Antibody Fv variants against a DUF6894 domain-containing protein

An arginine on an exposed strand marks the site considered here, a surface of strands, helices and loops on a DUF6894 domain-containing protein from Sphingomonadales. All structures and binding outcomes below are computational predictions, and none comes from an assay.

Target sequence, possibly one domain of the protein: MPHFHFHVSNGTGETRDEEGVDLPDLDAAHARALSGIRSILREELGRGVLDFGGMIRITDPQGRLVREVPFDSAVEVRRSGRPR

Starting Fv: VH: QVQLVQSGAEVKKPGASVKVSCKASGYTSRYYEINWMRQAPGQGLEWMGWIKFKNGDTTYADKFQGRVTFTLDTSISTAYMELSRLRSDDTAVYYCARSYYDDRILDYWGQGTLVTVSS VL: DVVMTQSPLSLPVTLGQPASISCRSSQSLLNKNGATYLHWYLQKPGQSPQLLIYLVSYRARGVPDRFSGSGSGTDFTLKISRVEAEDVGVYYCMQSFQTPFTFGQGTKLEIK

In silico complex, binder last:
């Protein structure tokens, strides 16, 4: 199986994924990136922060870029029905 | 499962226009682009341009400049390609394919739409 | 426009034997972001093109490991280690380094 690395970048810097993971294809890698983003956003929301400025860079073992997945591509934000 | 479903075959006369639809289903995002290609009978593939779901920005290959228009209906995840002033050499199978966030990898293709232009 | 040149244009192969397709671009396809925007597609008879190899060397979903891509800059190669009957079709290289995106002429692989 192809090996992918999932590097997280945001306003505070980059967190590198040195180990990586074997996944069958790019669709699986993209789905894992979305899951990772949602996990990060859930954790930040627990601290009262929601920062969509980051992305996950999916790379191969040699560091070559395969896909960039923005944080705000992982969620749909709705603002209807806002209470007062 | 991502799927691109195109509208059915069309027969047109020279000088007419044709509008082909491409509906995306499965995981969709405003970060996709829809690319359009065509393939004349027995010939190779030719890229016509793309449209970005995020903002509707288009790029057209120079050969089609002034005759082709790409549009979107984001409410139904559908892209459209309209080719005007049709000529007999516009007879081809027209394909849509998607790419993601300017990665320029055409990973899913529609089934193709045959457009026949004959007098 | 970036011109993509394939060779051979016709490739008769005996089942079980290797096959190799060359693709050359009129300029480098290496982007400053580290990606090389060269892809391979297979169009089986009567079907839409399907992604085979992306970014020079990565196999698309469901593509067997007997397919491999290599190359850099302007010279690229698709190899099939052992040709099977299901591999029949037309192979296209394609650049997406700059618009207009362009395809090679196609290489028709047939079993002889």
């Amino acid at each position: 199986m192809p090996h992918f690395h999932f590097h997280v970048s945001n306003g505070t810097g980059e967190t590198r994924d040195e180990e990586g993971v074997d996944l069958p294809d790019l669709d699986a890698a993209h789905a894992r990136a979305l899951s990772g983003i949602r996990s990060i956003l859930r954790e930040e929301l627990g601290r009262g922060v929601l920062d969509f400025g980051g992305m996950i860079r999916i790379t191969d073992p040699q560091g070559r870029l395969v896909r960039e997945v923005p944080f705000d591509s992982a969620v749909e934000v709705r603002r209807s029905g806002r209470p007062r | 499962q991502v799927q691109l479903v195109q509208s059915g075959a069309e027969v047109k006369k020279p000088g007419a226009s044709v509008k082909v639809s491409c509906k995306a289903s499965g995981y969709t995002s405003r970060y996709y682009e829809i690319n359009w290609m065509r393939q004349a009978p027995g010939q190779g593939l030719e890229w016509m341009g793309w449209i970005k779901f995020k903002n509707g920005d288009t790029t057209y290959a120079d050969k089609f400049q002034g005759r082709v228009t790409f549009t979107l209906d984001t409410s139904i995840s559908t892209a459209y390609m309209e080719l005007s002033r049709l000529r007999s050499d516009d007879t081809a199978v027209y394909y849509c394919a998607r790419s993601y966030y300017d990665d320029r990898i055409l990973d899913y293709w529609g089934q193709g739409t045959l457009v026949t232009v004959s007098s | 426009d970036v011109v993509m040149t394939q060779s051979p244009l016709s490739l008769p192969v005996t089942l079980g034997q290797p096959a190799s397709i060359s693709c050359r671009s009129s300029q480098s396809l290496l982007n400053k972001n580290g990606a090389t925007y060269l892809h391979w597609y297979l169009q089986k008879p009567g079907q839409s093109p399907q992604l085979l190899i992306y970014l020079v060397s990565y196999r698309a979903r469901g593509v067997p490991d007997r397919f491999s891509g290599s190359g850099s800059g302007t010279d690229f190669t698709l190899k099939i280690s052992r040709v099977e009957a299901e591999d029949v079709g037309v192979y296209y290289c394609m650049q997406s380094f700059q618009t207009p995106f362009t395809f090679g002429q196609g290489t028709k692989l047939e079993i002889k």

Numbering is sequential along each chain, not by an antibody scheme. In the starting model, that arginine, target R67, meets heavy Y100, D103 and D107 of CDR-H3. CDR-H1 lies against target L34, P70, D72 and S73, while the light chain reaches target D25, L26, D27, D60, R64 and V66. Each round compares a mutation with the parent sequence, meaning the best design up to that point.

1. Under light L55Y, predicted binding to the target is essentially unaffected. This CDR-L2 position rests against target V66 as either leucine or tyrosine. Light Y58 also reaches V66 in the variant, but some heavy-chain contacts lapse, including the salt bridge from heavy D107 to target R67. The larger ring appears to fit without net benefit, and the leucine stays.

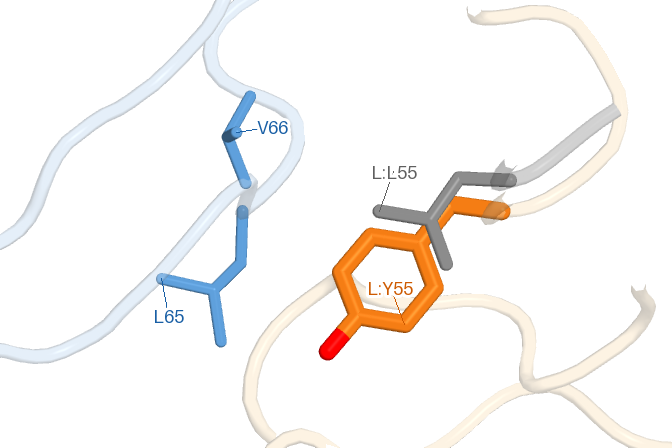
Light L55Y near target L65 and V66, with the old side chain in gray, the new one in orange and target residues in blue. Dashes in these pictures mark polar contacts in a single prediction; the text follows the consensus of the predictions, so the two can differ.

2. For the heavy Y100L variant, the predicted affinity declines sharply. In the parent sequence, this CDR-H3 tyrosine lies against target H30, R67, V69 and P70 and hydrogen-bonds to target S73. The variant cannot be placed reliably on the target. Leucine is hydrophobic but has neither the broad, flat ring nor the hydroxyl, which may explain why it is a poor substitute.

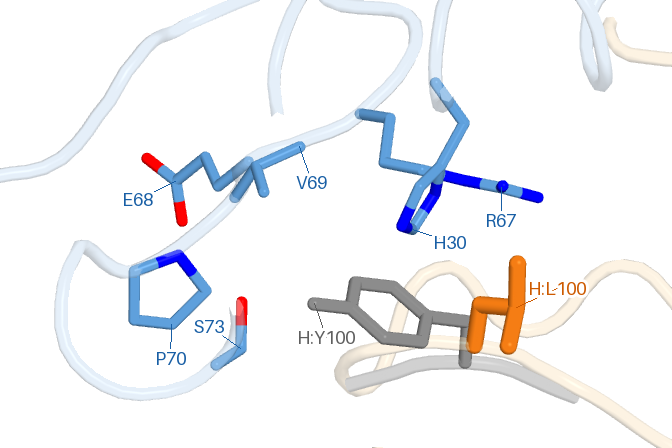
Heavy Y100L with target H30, R67, E68, V69, P70 and S73.

3. The binder is altered by heavy R30K, and its modelled grip on the target stays about as it was. The CDR-H1 arginine forms a salt bridge with target D72, whereas lysine only grazes that residue despite carrying the same charge. This suggests that the close ion pair contributes little. The parent sequence is unchanged.

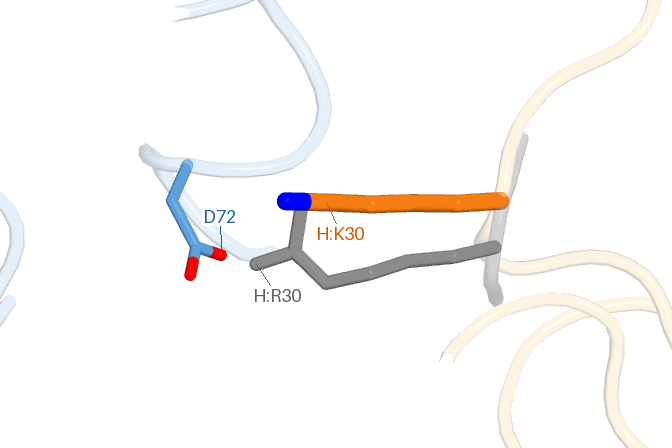
Heavy R30K beside target D72.

4. Our model estimates that heavy Y31K greatly diminishes binding. The CDR-H1 tyrosine covers target P70, D72 and S73 and hydrogen-bonds to D72. With lysine, no dependable binding arrangement emerges. Aromatic rings pack well against proline, and a flexible cation seems unable to replace that fit, even with an aspartate nearby. The tyrosine is retained.

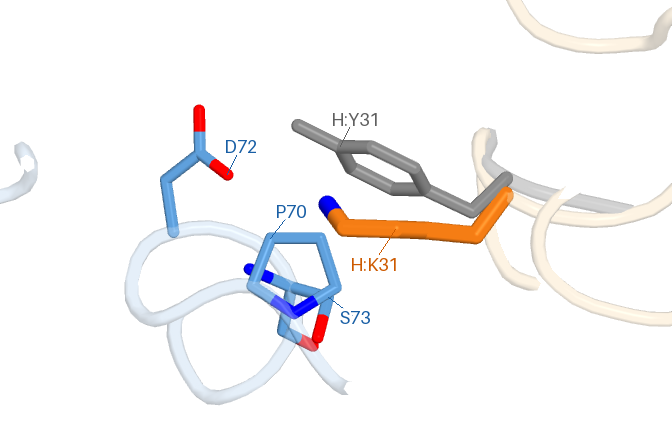
Heavy Y31K, laid onto the pose of the parent sequence, with target P70, D72 and S73.

5. The heavy Y100Q variant's affinity is estimated to be far lower than that of the parent sequence. Glutamine can donate and accept hydrogen bonds, but it offers much less surface than the tyrosine that spans target H30, R67, V69 and P70, and the variant's position on the target is uncertain. Since a polar and an aliphatic replacement both fare badly, the ring itself probably matters.

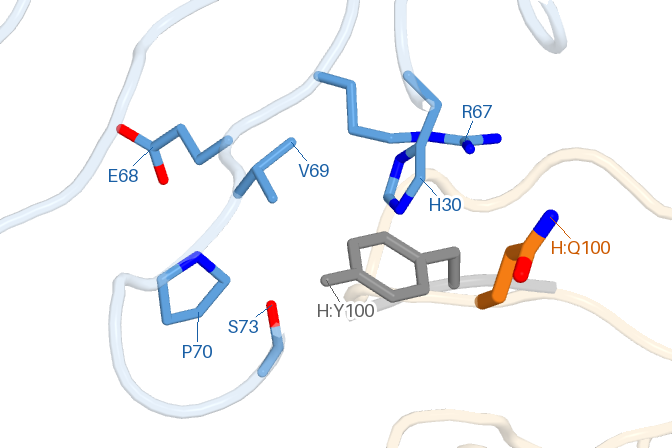
Heavy Y100Q with target H30, R67, E68, V69, P70 and S73.

6. Under heavy Y31T, binding is predicted to be worse, though the loss is less severe than with lysine. The model gives no trustworthy complex from which to read new contacts. Threonine keeps a hydroxyl, but its short, branched side chain probably cannot both reach target D72 and cover target P70 as tyrosine does. The mutation is dropped.

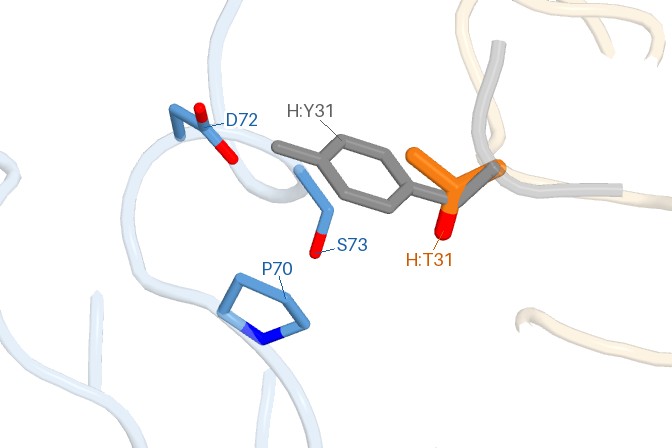
Heavy Y31T near target P70, D72 and S73.

7. For the heavy D103Y variant, the computed affinity declines steeply. The mutation removes a CDR-H3 aspartate that forms a salt bridge with target R67, and the variant has no well-defined bound position. The contacts therefore cannot show whether the lost charge, the added bulk or the tyrosine hydroxyl is responsible in this background. The parent sequence stands.

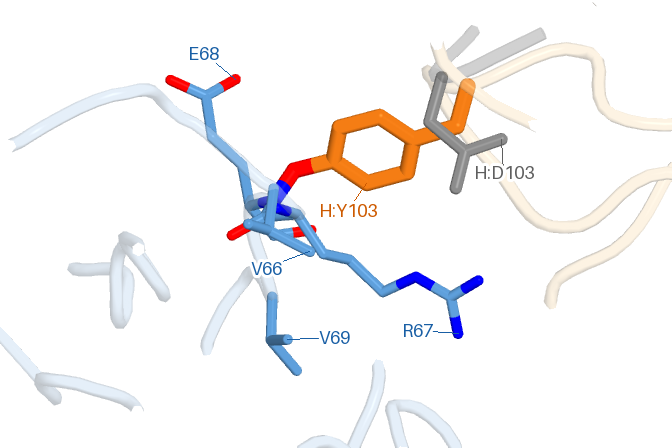
Heavy D103Y with target V66, R67, E68 and V69.

8. The binder is altered by heavy Y31N, and its predicted grip is thereby greatly loosened. An amide could in principle hydrogen-bond to target D72, yet the model again fails to settle on a complex. Lysine, threonine and asparagine all fall short here, which suggests that a polar group is insufficient without the ring lying across target P70, D72 and S73.

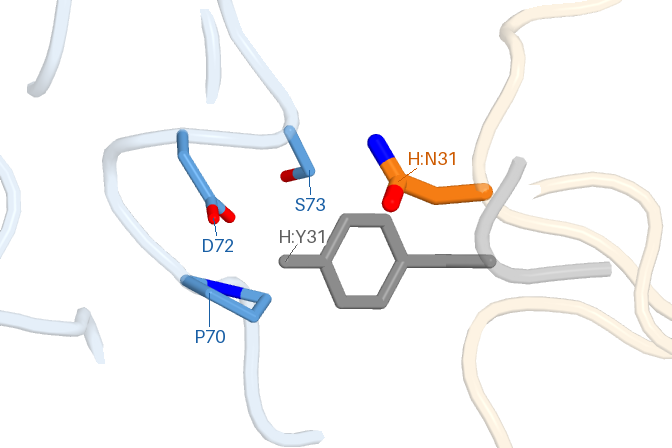
Heavy Y31N near target P70, D72 and S73.

9. Our model estimates that heavy D103E strongly diminishes binding. Glutamate preserves the charge with which aspartate pairs with target R67, but the variant cannot be positioned with confidence. Negative charge alone is evidently not enough. The extra methylene may misplace the carboxylate or disturb the loop, and the mutation is not kept.

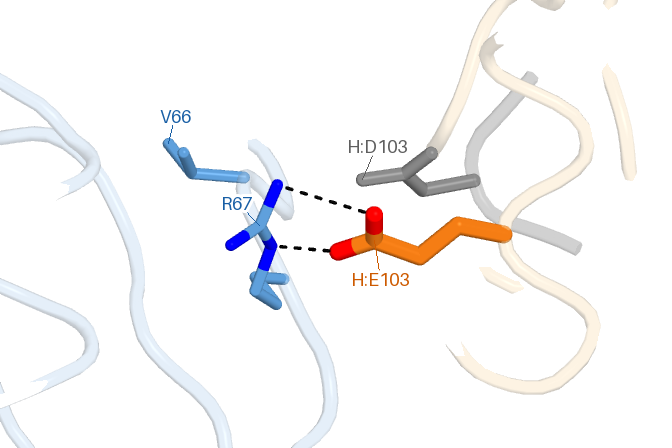
Heavy D103E beside target V66 and R67.

10. The heavy F53L variant's affinity is estimated to be far higher than that of the parent sequence. Neither side chain at this CDR-H2 position makes persistent contact with the target, and the differences appear in CDR-H3. Heavy Y100 and D102 gain hydrogen bonds to the backbone of target E68, although D102 also comes near that residue's negative charge. Heavy Y100 gives up its contacts with target P70 and S73, and heavy Y101 its packing against target E68. The effect is presumably indirect, with the smaller side chain perhaps letting the loops settle differently. Heavy F53L is carried forward.

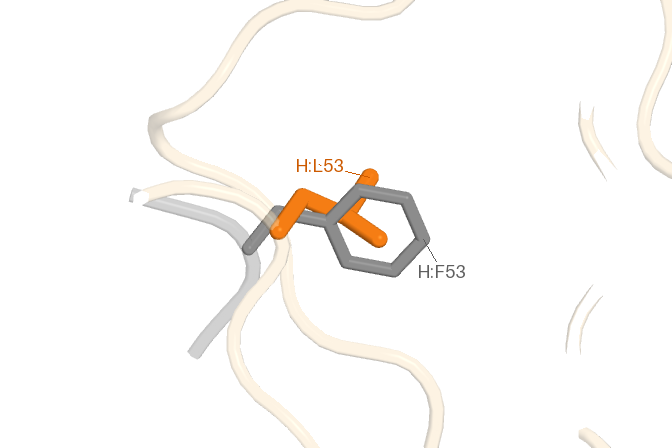
Heavy F53L, with no target residue close enough to be drawn.

11. Under heavy Y32T, predicted binding is much worse. This CDR-H1 tyrosine only brushes target H30 and R67, and threonine makes no lasting contact. However, heavy Y100 and D102 lose their hydrogen bonds to the target E68 backbone, and heavy R98 comes close to the like-charged target R67. The ring may thus act as a support for CDR-H3, and it stays in the parent sequence.

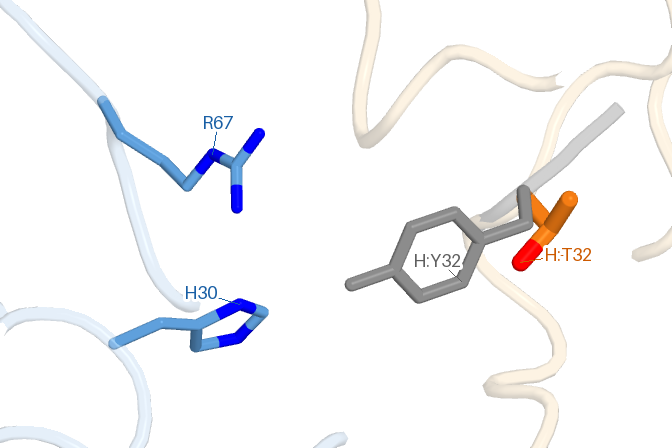
Heavy Y32T near target H30 and R67.

12. For the light A35Q variant, the predicted affinity improves. Alanine at this CDR-L1 position has no stable contact with the target, whereas glutamine lies against target L65 and hydrogen-bonds to the backbone of target V66. The longer side chain appears to span a gap, bringing an amide to the polar backbone of the strand. Light A35Q joins heavy F53L in the parent sequence.

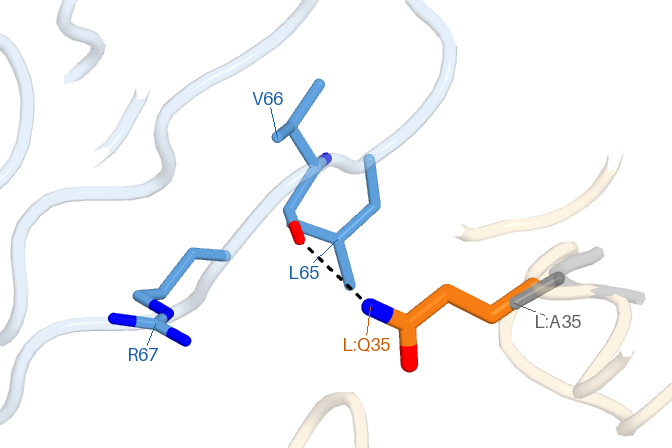
Light A35Q with target L65, V66 and R67.

13. The binder is altered by light R61S, which greatly loosens its modelled grip. The CDR-L2 arginine rests on target D25 and forms a salt bridge with target D27. Serine still touches D25 and even hydrogen-bonds to it, but the salt bridge is gone, and hydrogen bonds from the heavy chain are rearranged. This acidic patch seems to need a long, positive side chain, so the arginine is kept.

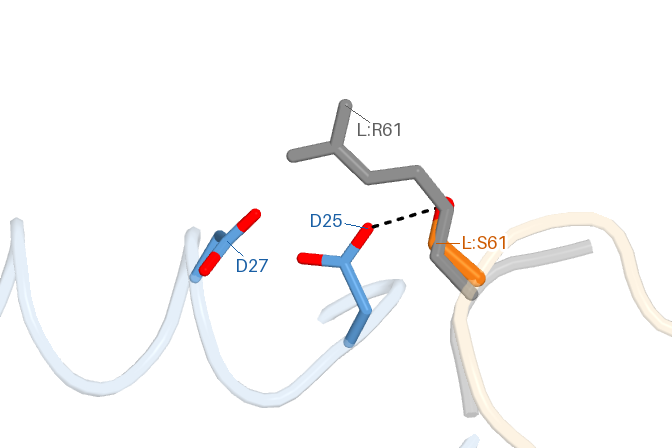
Light R61S beside target D25 and D27.

14. Our model estimates that light L55M diminishes binding. Leucine sits against target V66, while methionine holds no consistent contact. Both leucine and the tyrosine of round 1 maintain that packing, so a branched or ring-shaped side chain may sit more securely here than a flexible, unbranched one. The mutation is set aside.

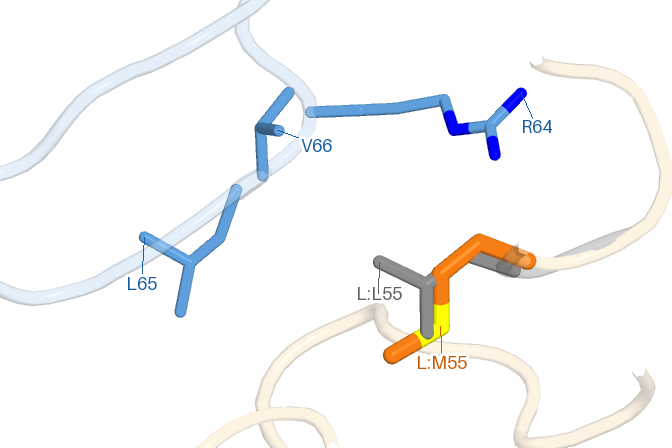
Light L55M with target R64, L65 and V66.

15. The heavy D103F variant's affinity is estimated to be higher than that of the parent sequence. Phenylalanine trades the salt bridge to target R67 for nonpolar packing against target L65 and V66. Neighbouring heavy D102 takes over the pairing with R67 and no longer sits close to the charge of target E68, while light Q35 loses the contacts it gained in round 12. The handover plausibly adds hydrophobic contact while leaving the arginine paired. The contrast with tyrosine in round 7 could reflect the hydroxyl or the mutations adopted since, and no variant separates these explanations. Heavy D103F is carried forward.

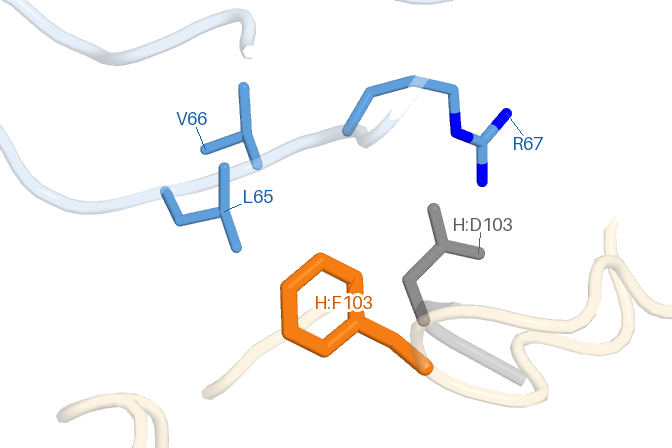
Heavy D103F with target L65, V66 and R67.

16. Under heavy Y27H, predicted binding is about the same. Histidine preserves this CDR-H1 position's packing against target L34 but loses the hydrogen bond to the backbone of target S73. Heavy R30 gains one to the backbone of target D72, which may compensate. A smaller ring appears adequate but no better, and the tyrosine stays.

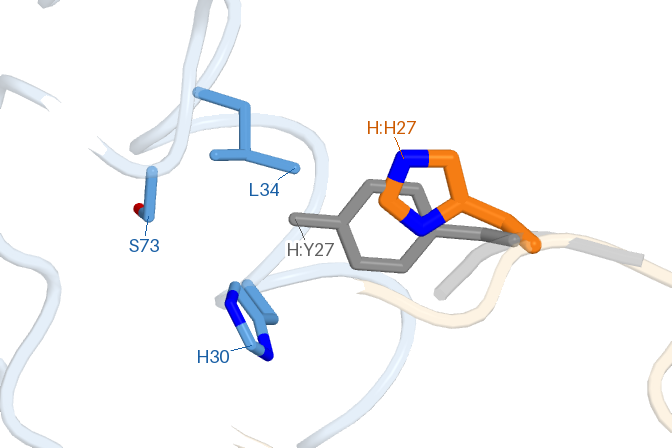
Heavy Y27H near target H30, L34 and S73.

The best design of the series carries heavy F53L/D103F and light A35Q. It is predicted to bind far better than the starting Fv, and its interface is modelled with confidence.

Final Fv: VH: QVQLVQSGAEVKKPGASVKVSCKASGYTSRYYEINWMRQAPGQGLEWMGWIKLKNGDTTYADKFQGRVTFTLDTSISTAYMELSRLRSDDTAVYYCARSYYDFRILDYWGQGTLVTVSS VL: DVVMTQSPLSLPVTLGQPASISCRSSQSLLNKNGQTYLHWYLQKPGQSPQLLIYLVSYRARGVPDRFSGSGSGTDFTLKISRVEAEDVGVYYCMQSFQTPFTFGQGTKLEIK

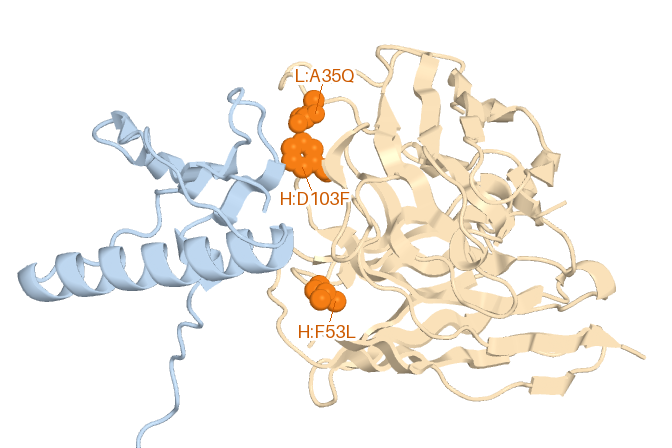
The final complex, with the target in pale blue, the binder in pale orange and the side chains that differ from the start as orange spheres.

For this target, the predictions favor aromatic side chains along the stretch from target L65 to S73. Tyrosine is preferred at heavy 31, over target P70, D72 and S73, and at heavy 100, against target H30 and R67. Heavy Y101 adds contact with target E68 and P70. Heavy F103 suits target L65 and V66 in a setting where heavy D102 pairs with target R67 and hydrogen-bonds to the target E68 backbone. In the light chain, the predictions favor arginine at 61 for target D25 and D27, leucine over methionine at 55, and glutamine at 35, which in the final model hydrogen-bonds to the backbone of target L65. Heavy L53 and Y32 are also preferred despite little or no direct contact, probably for their influence on the loops.

The models argue against non-aromatic replacements at heavy 31, 32 and 100, and against losing the positive side chain at light 61. Heavy 27 and 30 tolerate the conservative mutations tried. Chemical similarity is an unsafe guide at heavy 103, where glutamate and tyrosine both lower predicted binding in the starting background, so a mutation there is best judged together with the surrounding sequence.